Mutational analysis of a nanobody against Sphingobacterium single-stranded DNA-binding protein

The target is single-stranded DNA-binding protein from Sphingobacterium.

Target sequence: MQHLTARVTQDARVKTFENGRSVVNFKVVKNRYYKNKEGKRIEQAEFFQCSYWRTAKIAPYITKGQVVELLGEPSADCYIGIDGKPVPVMRLKVNEIIFHSAQKKAEEKSTDNTNKNTAESSDDLPF

Starting nanobody, numbered sequentially along the chain: QVQLQESGGGLVQAGGSLRLSCAASGNSISNLSIGWYRQAPGKEREFVAAIFRNGYIKYADSVKGRFTISRDNAKNTVYLQMNSLKPEDTAVYYCASIYDDYWGQGTQVTVSS

This is the structural model for those sequences.
């Protein structure tokens, strides 16, 4: 069981099978860093091909740029590309997905400067 | 077992407002992530708005700036305030627990020109 926080790279796509079962497919990127032997910070992007089987109701919320927290079962895969070379794939079968409210939005009807005095964890409108 | 009950639908003129309610029983609304969906005649059900347990809020592009979702934990209810209504907003509106199979029964919203 792996836990990671990552950013969605493209909108999710739903595939529905003949038996009525659906899968929500999406791709995420995780940026990580490490210091090399010279102490220099090196950043790397890691891509995961994700699948979510619990409900298709979640698909509209998995959109490009969305930050998600994922708990799932990782696997490695490989396929042969058009040029005949192997292409590695990092896969994640997602058990749980959590959407982060890093960007809390009050929609257009409110211009109440919400971020200053309403910084507490209010679930209500940011008036 | 969670039950969801919609209310607040009705007939309204274009430009008008309605507030829909989604009352939960069998669990606290603070433990649920609630989404509003709608289905117009002859169309597939579509997402409208959601409020997640952790406070994250998302709207469909077609309703941004006009609809506002909120949650009142004391009343165990999620609200959808719908302003500047258009005839294309006419649909049956459903609330649902996003991560589970729980749906409300639906409430009709009709926007006349």
């Amino acid at each position: 069981m792996q836990h990671l926080t990552a950013r969605v790279t493209q909108d999710a796509r739903v595939k529905t099978f003949e038996n009525g079962r659906s899968v929500v497919n999406f791709k995420v990127v995780k940026n990580r860093y490490y210091k090399n032997k010279e102490g220099k910070r090196i950043e790397q992007a890691e891509f995961f091909q994700c699948s979510y089987w619990r409900t298709a109701k979640i698909a509209p919320y998995i959109t490009k740029g969305q930050v998600v927290e994922l708990l799932g079962e990782p696997s490695a895969d490989c396929y042969i590309g058009i040029d005949g070379k192997p292409v590695p794939v990092m896969r994640l079968k997602v058990n749980e997905i959590i959407f982060h409210s890093a960007q809390k939005k009050a929609e257009e009807k409110s211009t109440d400067n919400t971020n200053k005095n309403t910084a507490e964890s209010s679930d209500d409108l940011p008036f | 077992q969670v039950q969801l009950q919609e209310s607040g639908g009705g007939l309204v003129q274009a430009g008008g407002s309605l507030r829909l309610s989604c009352a939960a029983s069998g669990n606290s609304i603070s433990n649920l992530s609630i989404g509003w969906y709608r289905q117009a005649p002859g169309k597939e059900r579509e997402f409208v708005a959601a409020i997640f347990r952790n406070g994250y809020i998302k709207y469909a592009d077609s309703v941004k700036g006009r609809f506002t979702i909120s949650r009142d934990n004391a009343k165990n209810t999620v609200y959808l305030q719908m302003n500047s209504l258009k005839p294309e907003d006419t649909a049956v509106y459903y609330c649902a627990s996003i991560y589970d199979d729980y749906w409300g029964q639906g409430t009709q919203v009709t926007v006349s020109s």

All structures and binding effects described here are computational estimates that have not been tested by experiment.

1. The first step applies G55E/D100N to the starting design, the initial parent, and predicted binding is reduced. In the parent, Asp100 of CDR3 forms a salt bridge with target Arg54 and a backbone hydrogen bond to target Lys57, while Gly55 of CDR2 only grazes target Ser101. The variant cannot be placed reliably on the target. Removing a negative charge beside basic residues is a plausible cause, but the mutations are not tested separately.

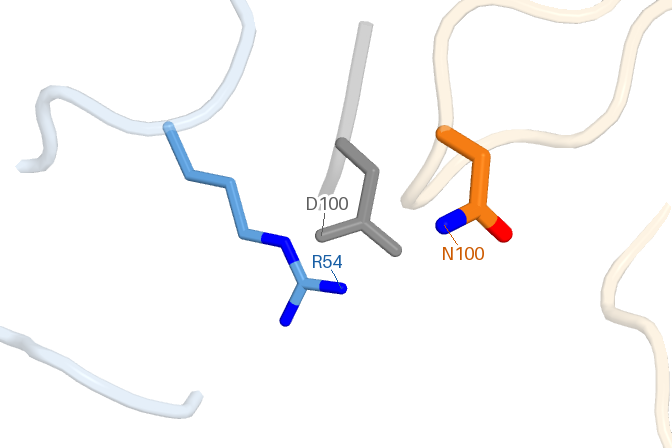
Close-up of D100N near target Arg54, with the old side chain in gray, the new one in orange and the target in blue. In every panel, a dashed line is a polar contact in that particular model; some don't hold up in repeat predictions, and the text doesn't count them.

2. K58D/Y102D underperforms the parent in silico. Binder Lys58, in CDR2, rests against target Tyr61 and hydrogen-bonds to target Thr63; binder Tyr102, in CDR3, has marginal contact with target Lys57. No dependable complex is obtained. Aspartate lacks the long aliphatic stem that lets lysine lie along an aromatic ring, which may contribute. The starting design remains the parent.

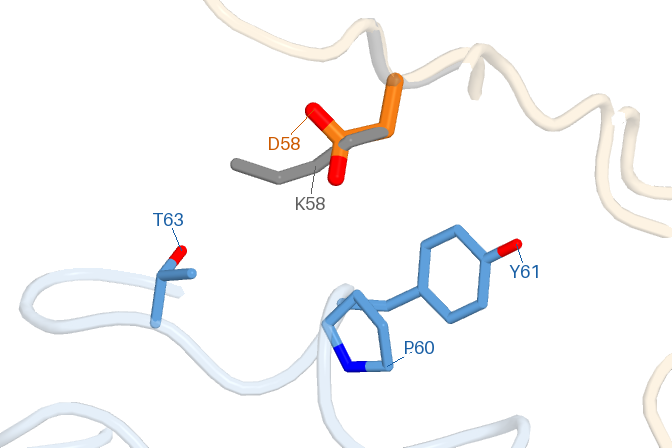
K58D overlaid on the parent's pose, with target Pro60, Tyr61 and Thr63.

3. With A50G/I98L/D101N, predicted binding is greatly improved, and the variant becomes the parent. In CDR2, Gly50 gives up most of the alanine's contact with target Tyr61. In CDR3, Leu98 keeps target Tyr61 but loses target Ile58, and Asn101 brushes target Arg54 and Lys57. Nearby, binder Phe52 reaches target Ile58, while binder Lys58 gains packing against target Pro60 and loses its hydrogen bond to target Thr63. Removing the methyl at position 50 may let the target helix settle differently, although this step cannot assign credit to any one mutation.

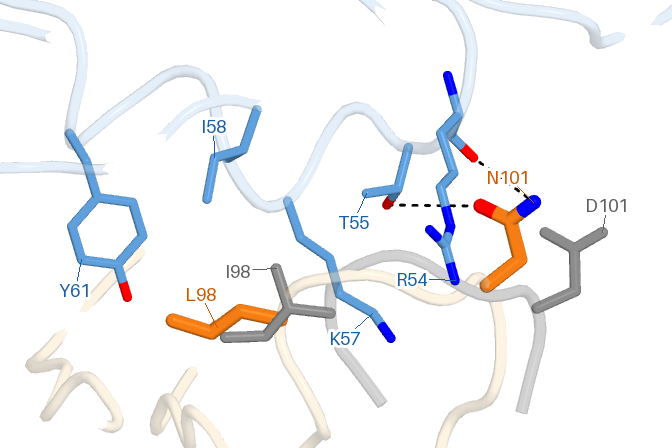
I98L and D101N with target Arg54, Thr55, Lys57, Ile58 and Tyr61.

4. K58W/N101V is predicted to be highly damaging. The parent's Lys58 lies against target Pro60 and Tyr61, whereas its Asn101 is only loosely engaged. The variant has no trustworthy binding mode, so new contacts cannot be described. A rigid indole may fit poorly where a flexible lysine follows the helix surface, and valine may also be unsuited to the polar surroundings of position 101.

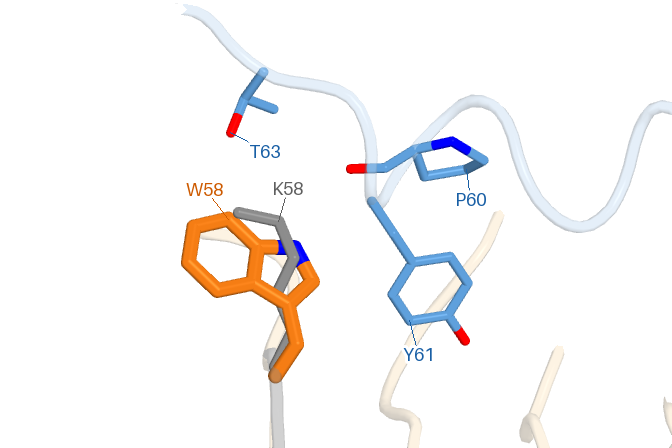
K58W superimposed on the parent's pose, beside target Pro60, Tyr61 and Thr63.

5. The predicted effect of G50D alone is strongly negative. Binder Gly50 sits just within reach of target Tyr61, and with aspartate there the complex is no longer modeled with confidence. The likely reason is that a carboxylate adds both bulk and a poorly solvated charge to the space that receives the target's ring.

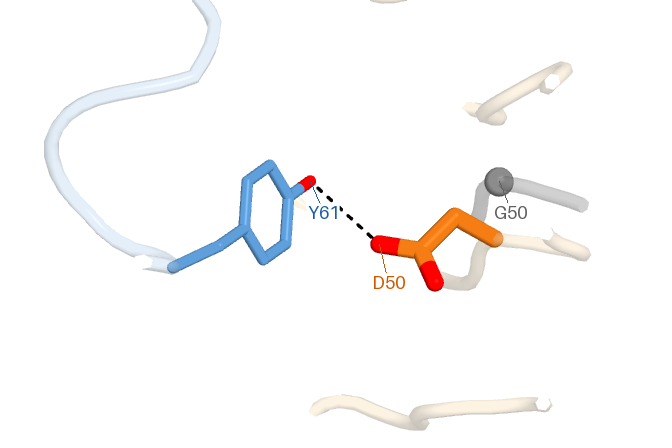
G50D next to target Tyr61.

6. The Y56F variant is predicted to bind more tightly and is carried forward. Tyr56 of CDR2 hydrogen-bonds to target Gln66 and lies against target Gln66, Phe99 and Ser101. Phenylalanine forfeits the hydrogen bond but keeps that packing and extends it to target His100. This patch appears to reward the ring more than the hydroxyl, whose bond may not repay the cost of shedding water.

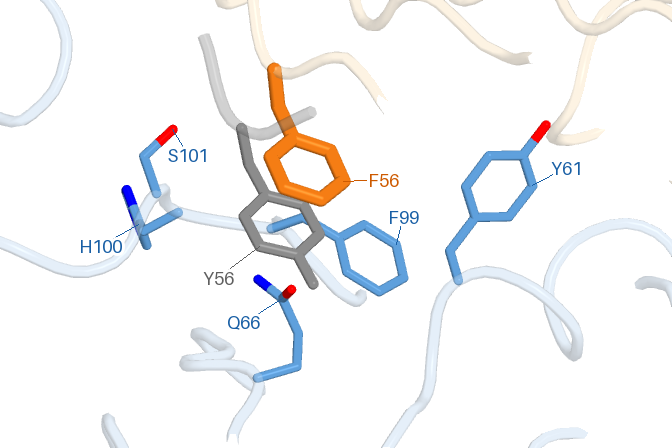
Y56F among target Tyr61, Gln66, Phe99, His100 and Ser101.

7. S97Q/L98I outperforms the parent in silico and replaces it. In CDR3, Gln97 makes the same backbone hydrogen bond to target Lys57 as serine. Ile98, a return to the starting residue, regains target Ile58 while holding target Tyr61. Binder Asn101 also becomes engaged, hydrogen-bonding to the backbone of target Arg54 and to target Thr55, against which it packs. The pair may seat the loop more closely, but the share of each mutation is unknown.

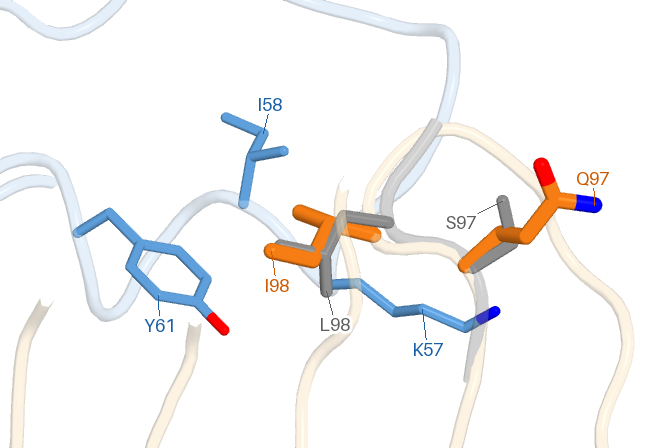
S97Q and L98I with target Lys57, Ile58 and Tyr61.

8. For F52M/F56Y/D100P, predicted binding is sharply reduced. Binder Met52 retains target Tyr61 and Phe99 and adds Ile58, and binder Tyr56 recovers the hydrogen bond to target Gln66. Binder Pro100, however, loses the aspartate's salt bridge to target Lys57 and its backbone bonds to target Thr55 and Lys57. Neighboring CDR3 residues find new contacts, but the hydrogen bonds from binder Gln97 to target Lys57 and from binder Tyr37 to target Tyr61 disappear. Proline, with neither a charge nor a backbone NH, is a reasonable suspect, though the variant also reverses step 6.

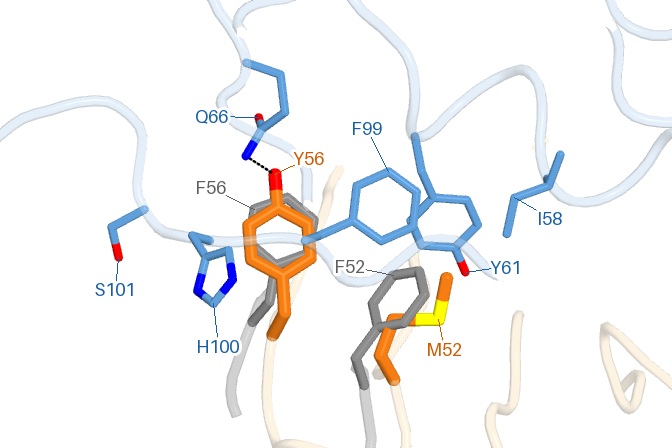
F52M and F56Y with target residues including Ile58, Tyr61, Gln66 and Phe99.

9. F52V is predicted to bind more weakly than the parent. Like the phenylalanine, valine at this CDR2 position touches target Tyr61 and Phe99. The differences lie around it: binder Phe56 loses target Phe99 and His100, and framework Tyr37 loses its hydrogen bond to target Tyr61, although binder Tyr99 gains contact with target Phe99. The phenyl ring probably supports the fit of its neighbors in a way that valine cannot.

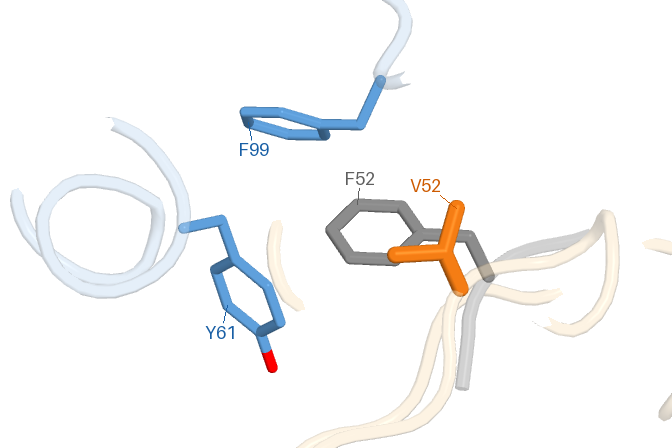
F52V with target Tyr61 and Phe99.

10. G50E/D100N/Y102R has a large negative predicted effect. In the parent, Gly50 borders target Tyr61, Asp100 pairs with the charge of target Lys57, and Tyr102 bonds to that lysine through its backbone. No reliable pose emerges for the variant. Each mutation is a possible liability: glutamate resembles the aspartate of step 5, asparagine cannot form the salt bridge, and arginine brings positive charge toward a basic patch.

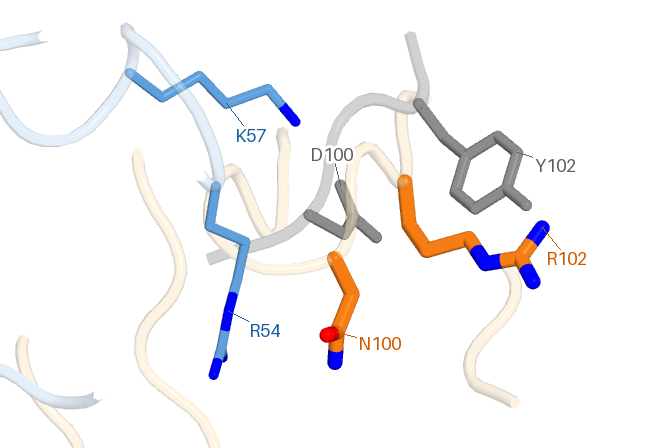
D100N and Y102R placed on the parent's pose, near target Arg54 and Lys57.

11. F56V/Y102D underperforms in silico. Binder Val56 still meets target Phe99 and His100 but no longer reaches Gln66 or Ser101, and binder Lys58 loses target Pro60. Binder Asp102 preserves the hydrogen bond to target Lys57, consistent with a bond made by the main chain. The contacts point to reduced coverage at position 56, without excluding a cost from Y102D.

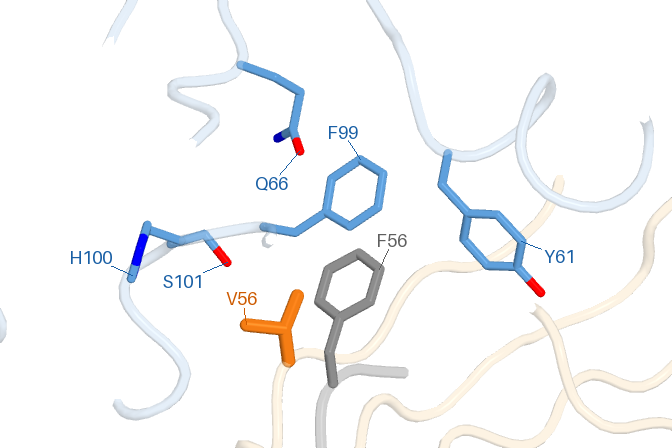
F56V with target Tyr61, Gln66, Phe99, His100 and Ser101.

12. The combination F52G/F56I/I98T is predicted to be severely damaging. Binder Gly52 has no stable contact in place of those with target Tyr61 and Phe99, and binder Ile56 keeps only target Ser101. Binder Thr98 still meets target Ile58 and Tyr61. The nanobody shifts, bringing its Tyr99 against target Phe127 and losing both the Tyr37 bond to target Tyr61 and the Asn101 packing against target Thr55. Removing the CDR2 rings probably takes away surface that fixes the orientation.

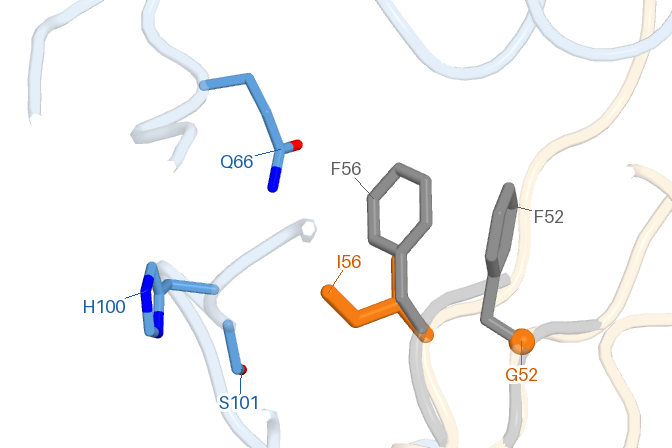
F52G and F56I with target Gln66, His100 and Ser101, the parent overlaid on the variant's pose.

13. With F52W/F56V/Q97Y, the nanobody is predicted to bind much more weakly. The mutations replace both binder phenylalanines that contact target Phe99, along with the glutamine whose backbone bonds to target Lys57. The variant's placement is too uncertain to show what fails. Tryptophan or tyrosine may crowd the interface, and valine at position 56 covers less of the target in step 11.

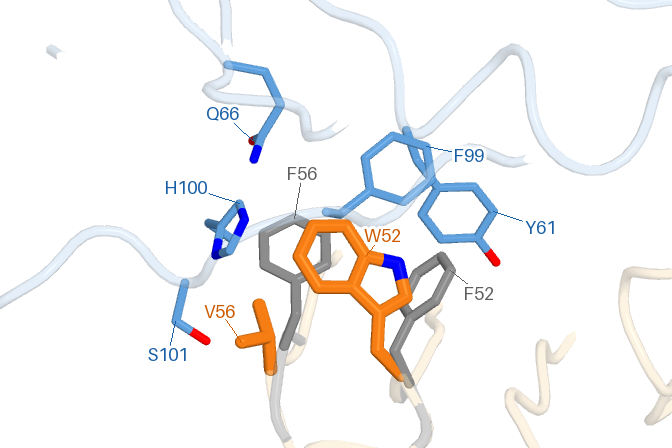
F52W and F56V overlaid on the parent's pose, with target Tyr61, Gln66 and Phe99 to Ser101.

14. Y99F leaves predicted binding essentially unchanged, and the parent is retained. Tyr99 of CDR3 lies against target Ile58 and hydrogen-bonds to the backbone of target Ile97. Phenylalanine loses that bond and packs against both isoleucines. The hydroxyl thus seems dispensable, perhaps because nonpolar contact compensates for it.

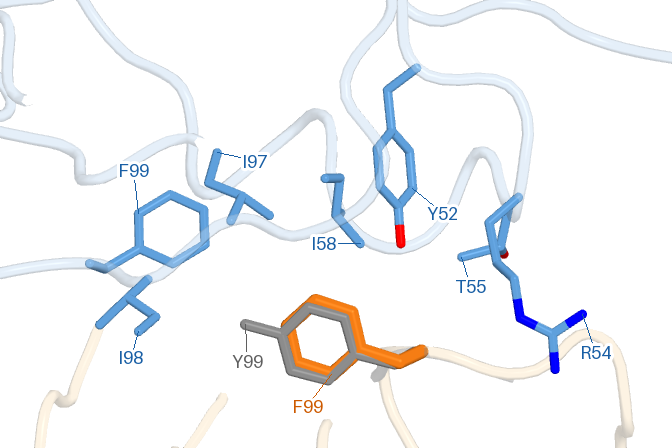
Y99F with target residues including Arg54, Ile58 and Ile97.

15. I34M/F56R/I98F underperforms by a wide margin in silico. Ile34 of CDR1 has no persistent target contact, whereas binder Phe56 covers the patch around target Phe99 and binder Ile98 meets target Ile58 and Tyr61. The variant yields no credible complex. Arginine may substitute poorly for the ring, phenylalanine may be too large against the helix, and an indirect effect of methionine remains possible.

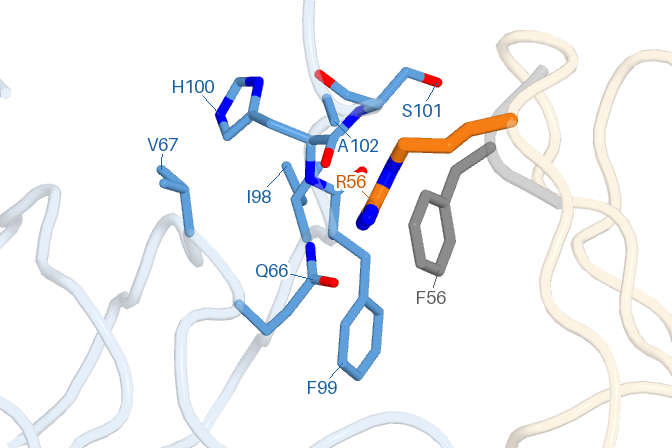
F56R superimposed on the parent's pose, with target residues including Gln66, Phe99, His100 and Ser101.

16. The predicted effect of G50A/Y99F is strongly negative. Binder Ala50 presses against target Tyr61, and binder Lys58 loses target Pro60. Binder Phe99 packs as in step 14 and adds a backbone hydrogen bond to target Arg54. Because Y99F alone is tolerated, the alanine is the probable cause, which also suggests that A50G matters in step 3. Even a methyl may hold the target helix away, so an added contact need not be favorable.

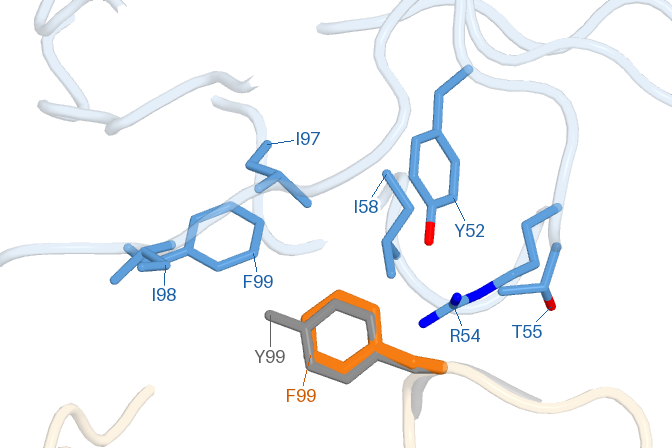
Y99F with nearby target residues, among them Arg54, Ile58 and Ile97.

17. For G35M/F56Y/Y102R, predicted binding is greatly reduced. In the parent, Gly35 of CDR1 lies at the edge of target Tyr61, Phe56 covers the patch around target Phe99, and the Tyr102 backbone bonds to target Lys57. The variant cannot be positioned with confidence. Methionine may intrude on the space for target Tyr61, but the reversal of step 6 and the added positive charge could also contribute.

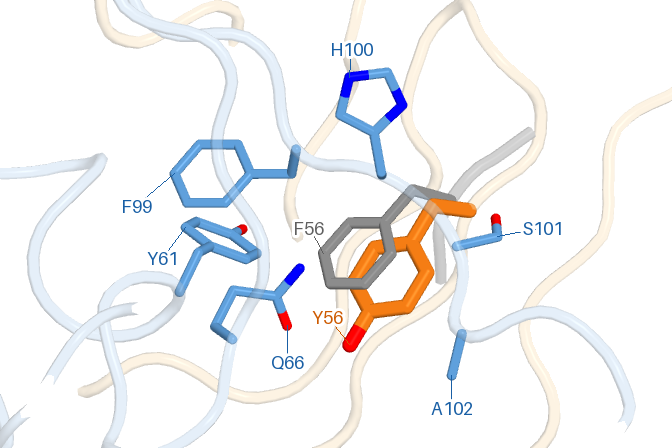
F56Y placed on the parent's pose, with target residues including Tyr61, Gln66, Phe99 and His100.

The best design is the parent established in step 7, which differs from the start by A50G/Y56F/S97Q/D101N. Its interface is modeled with confidence, and it is predicted to bind far more tightly than the starting nanobody.

Final sequence: QVQLQESGGGLVQAGGSLRLSCAASGNSISNLSIGWYRQAPGKEREFVAGIFRNGFIKYADSVKGRFTISRDNAKNTVYLQMNSLKPEDTAVYYCAQIYDNYWGQGTQVTVSS

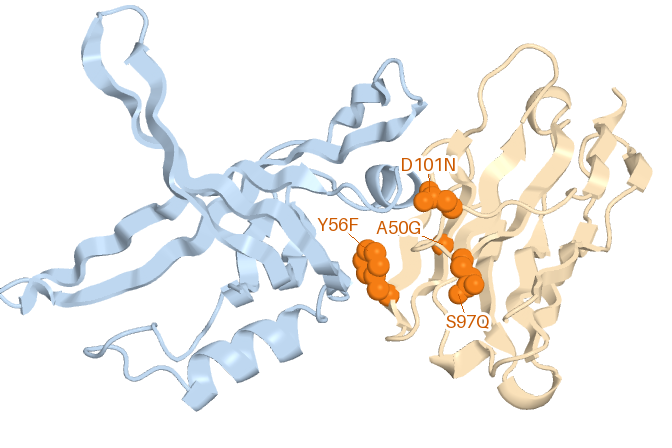
The whole final complex, with the target in pale blue, the binder in pale orange and side chains that differ from the start as orange spheres.

The predictions favor a binder that surrounds target Tyr61 and its helix while leaving room for the ring. Binder Tyr37, Phe47, Phe52, Lys58 and Ile98 line this site, although the framework residues are not varied here. Glycine is preferred at position 50, where every variant introducing alanine or an acid fares much worse. On the adjoining patch around target Phe99, phenylalanine is favored at binder positions 52 and 56, outperforming valine at the former and tyrosine at the latter. Binder position 99 accepts either tyrosine or phenylalanine against target Ile58.

Around target Arg54, Thr55 and Lys57, the predictions favor a CDR3 that offers backbone hydrogen bonds, with aspartate at position 100 and a small polar residue such as asparagine at 101. The clearest things to avoid are a side chain at binder position 50 and a small residue at 52. Combined mutations also argue, less directly, against nonaromatic residues at 56, replacement of Lys58 or Asp100, bulk at 35 and positive charge at 102.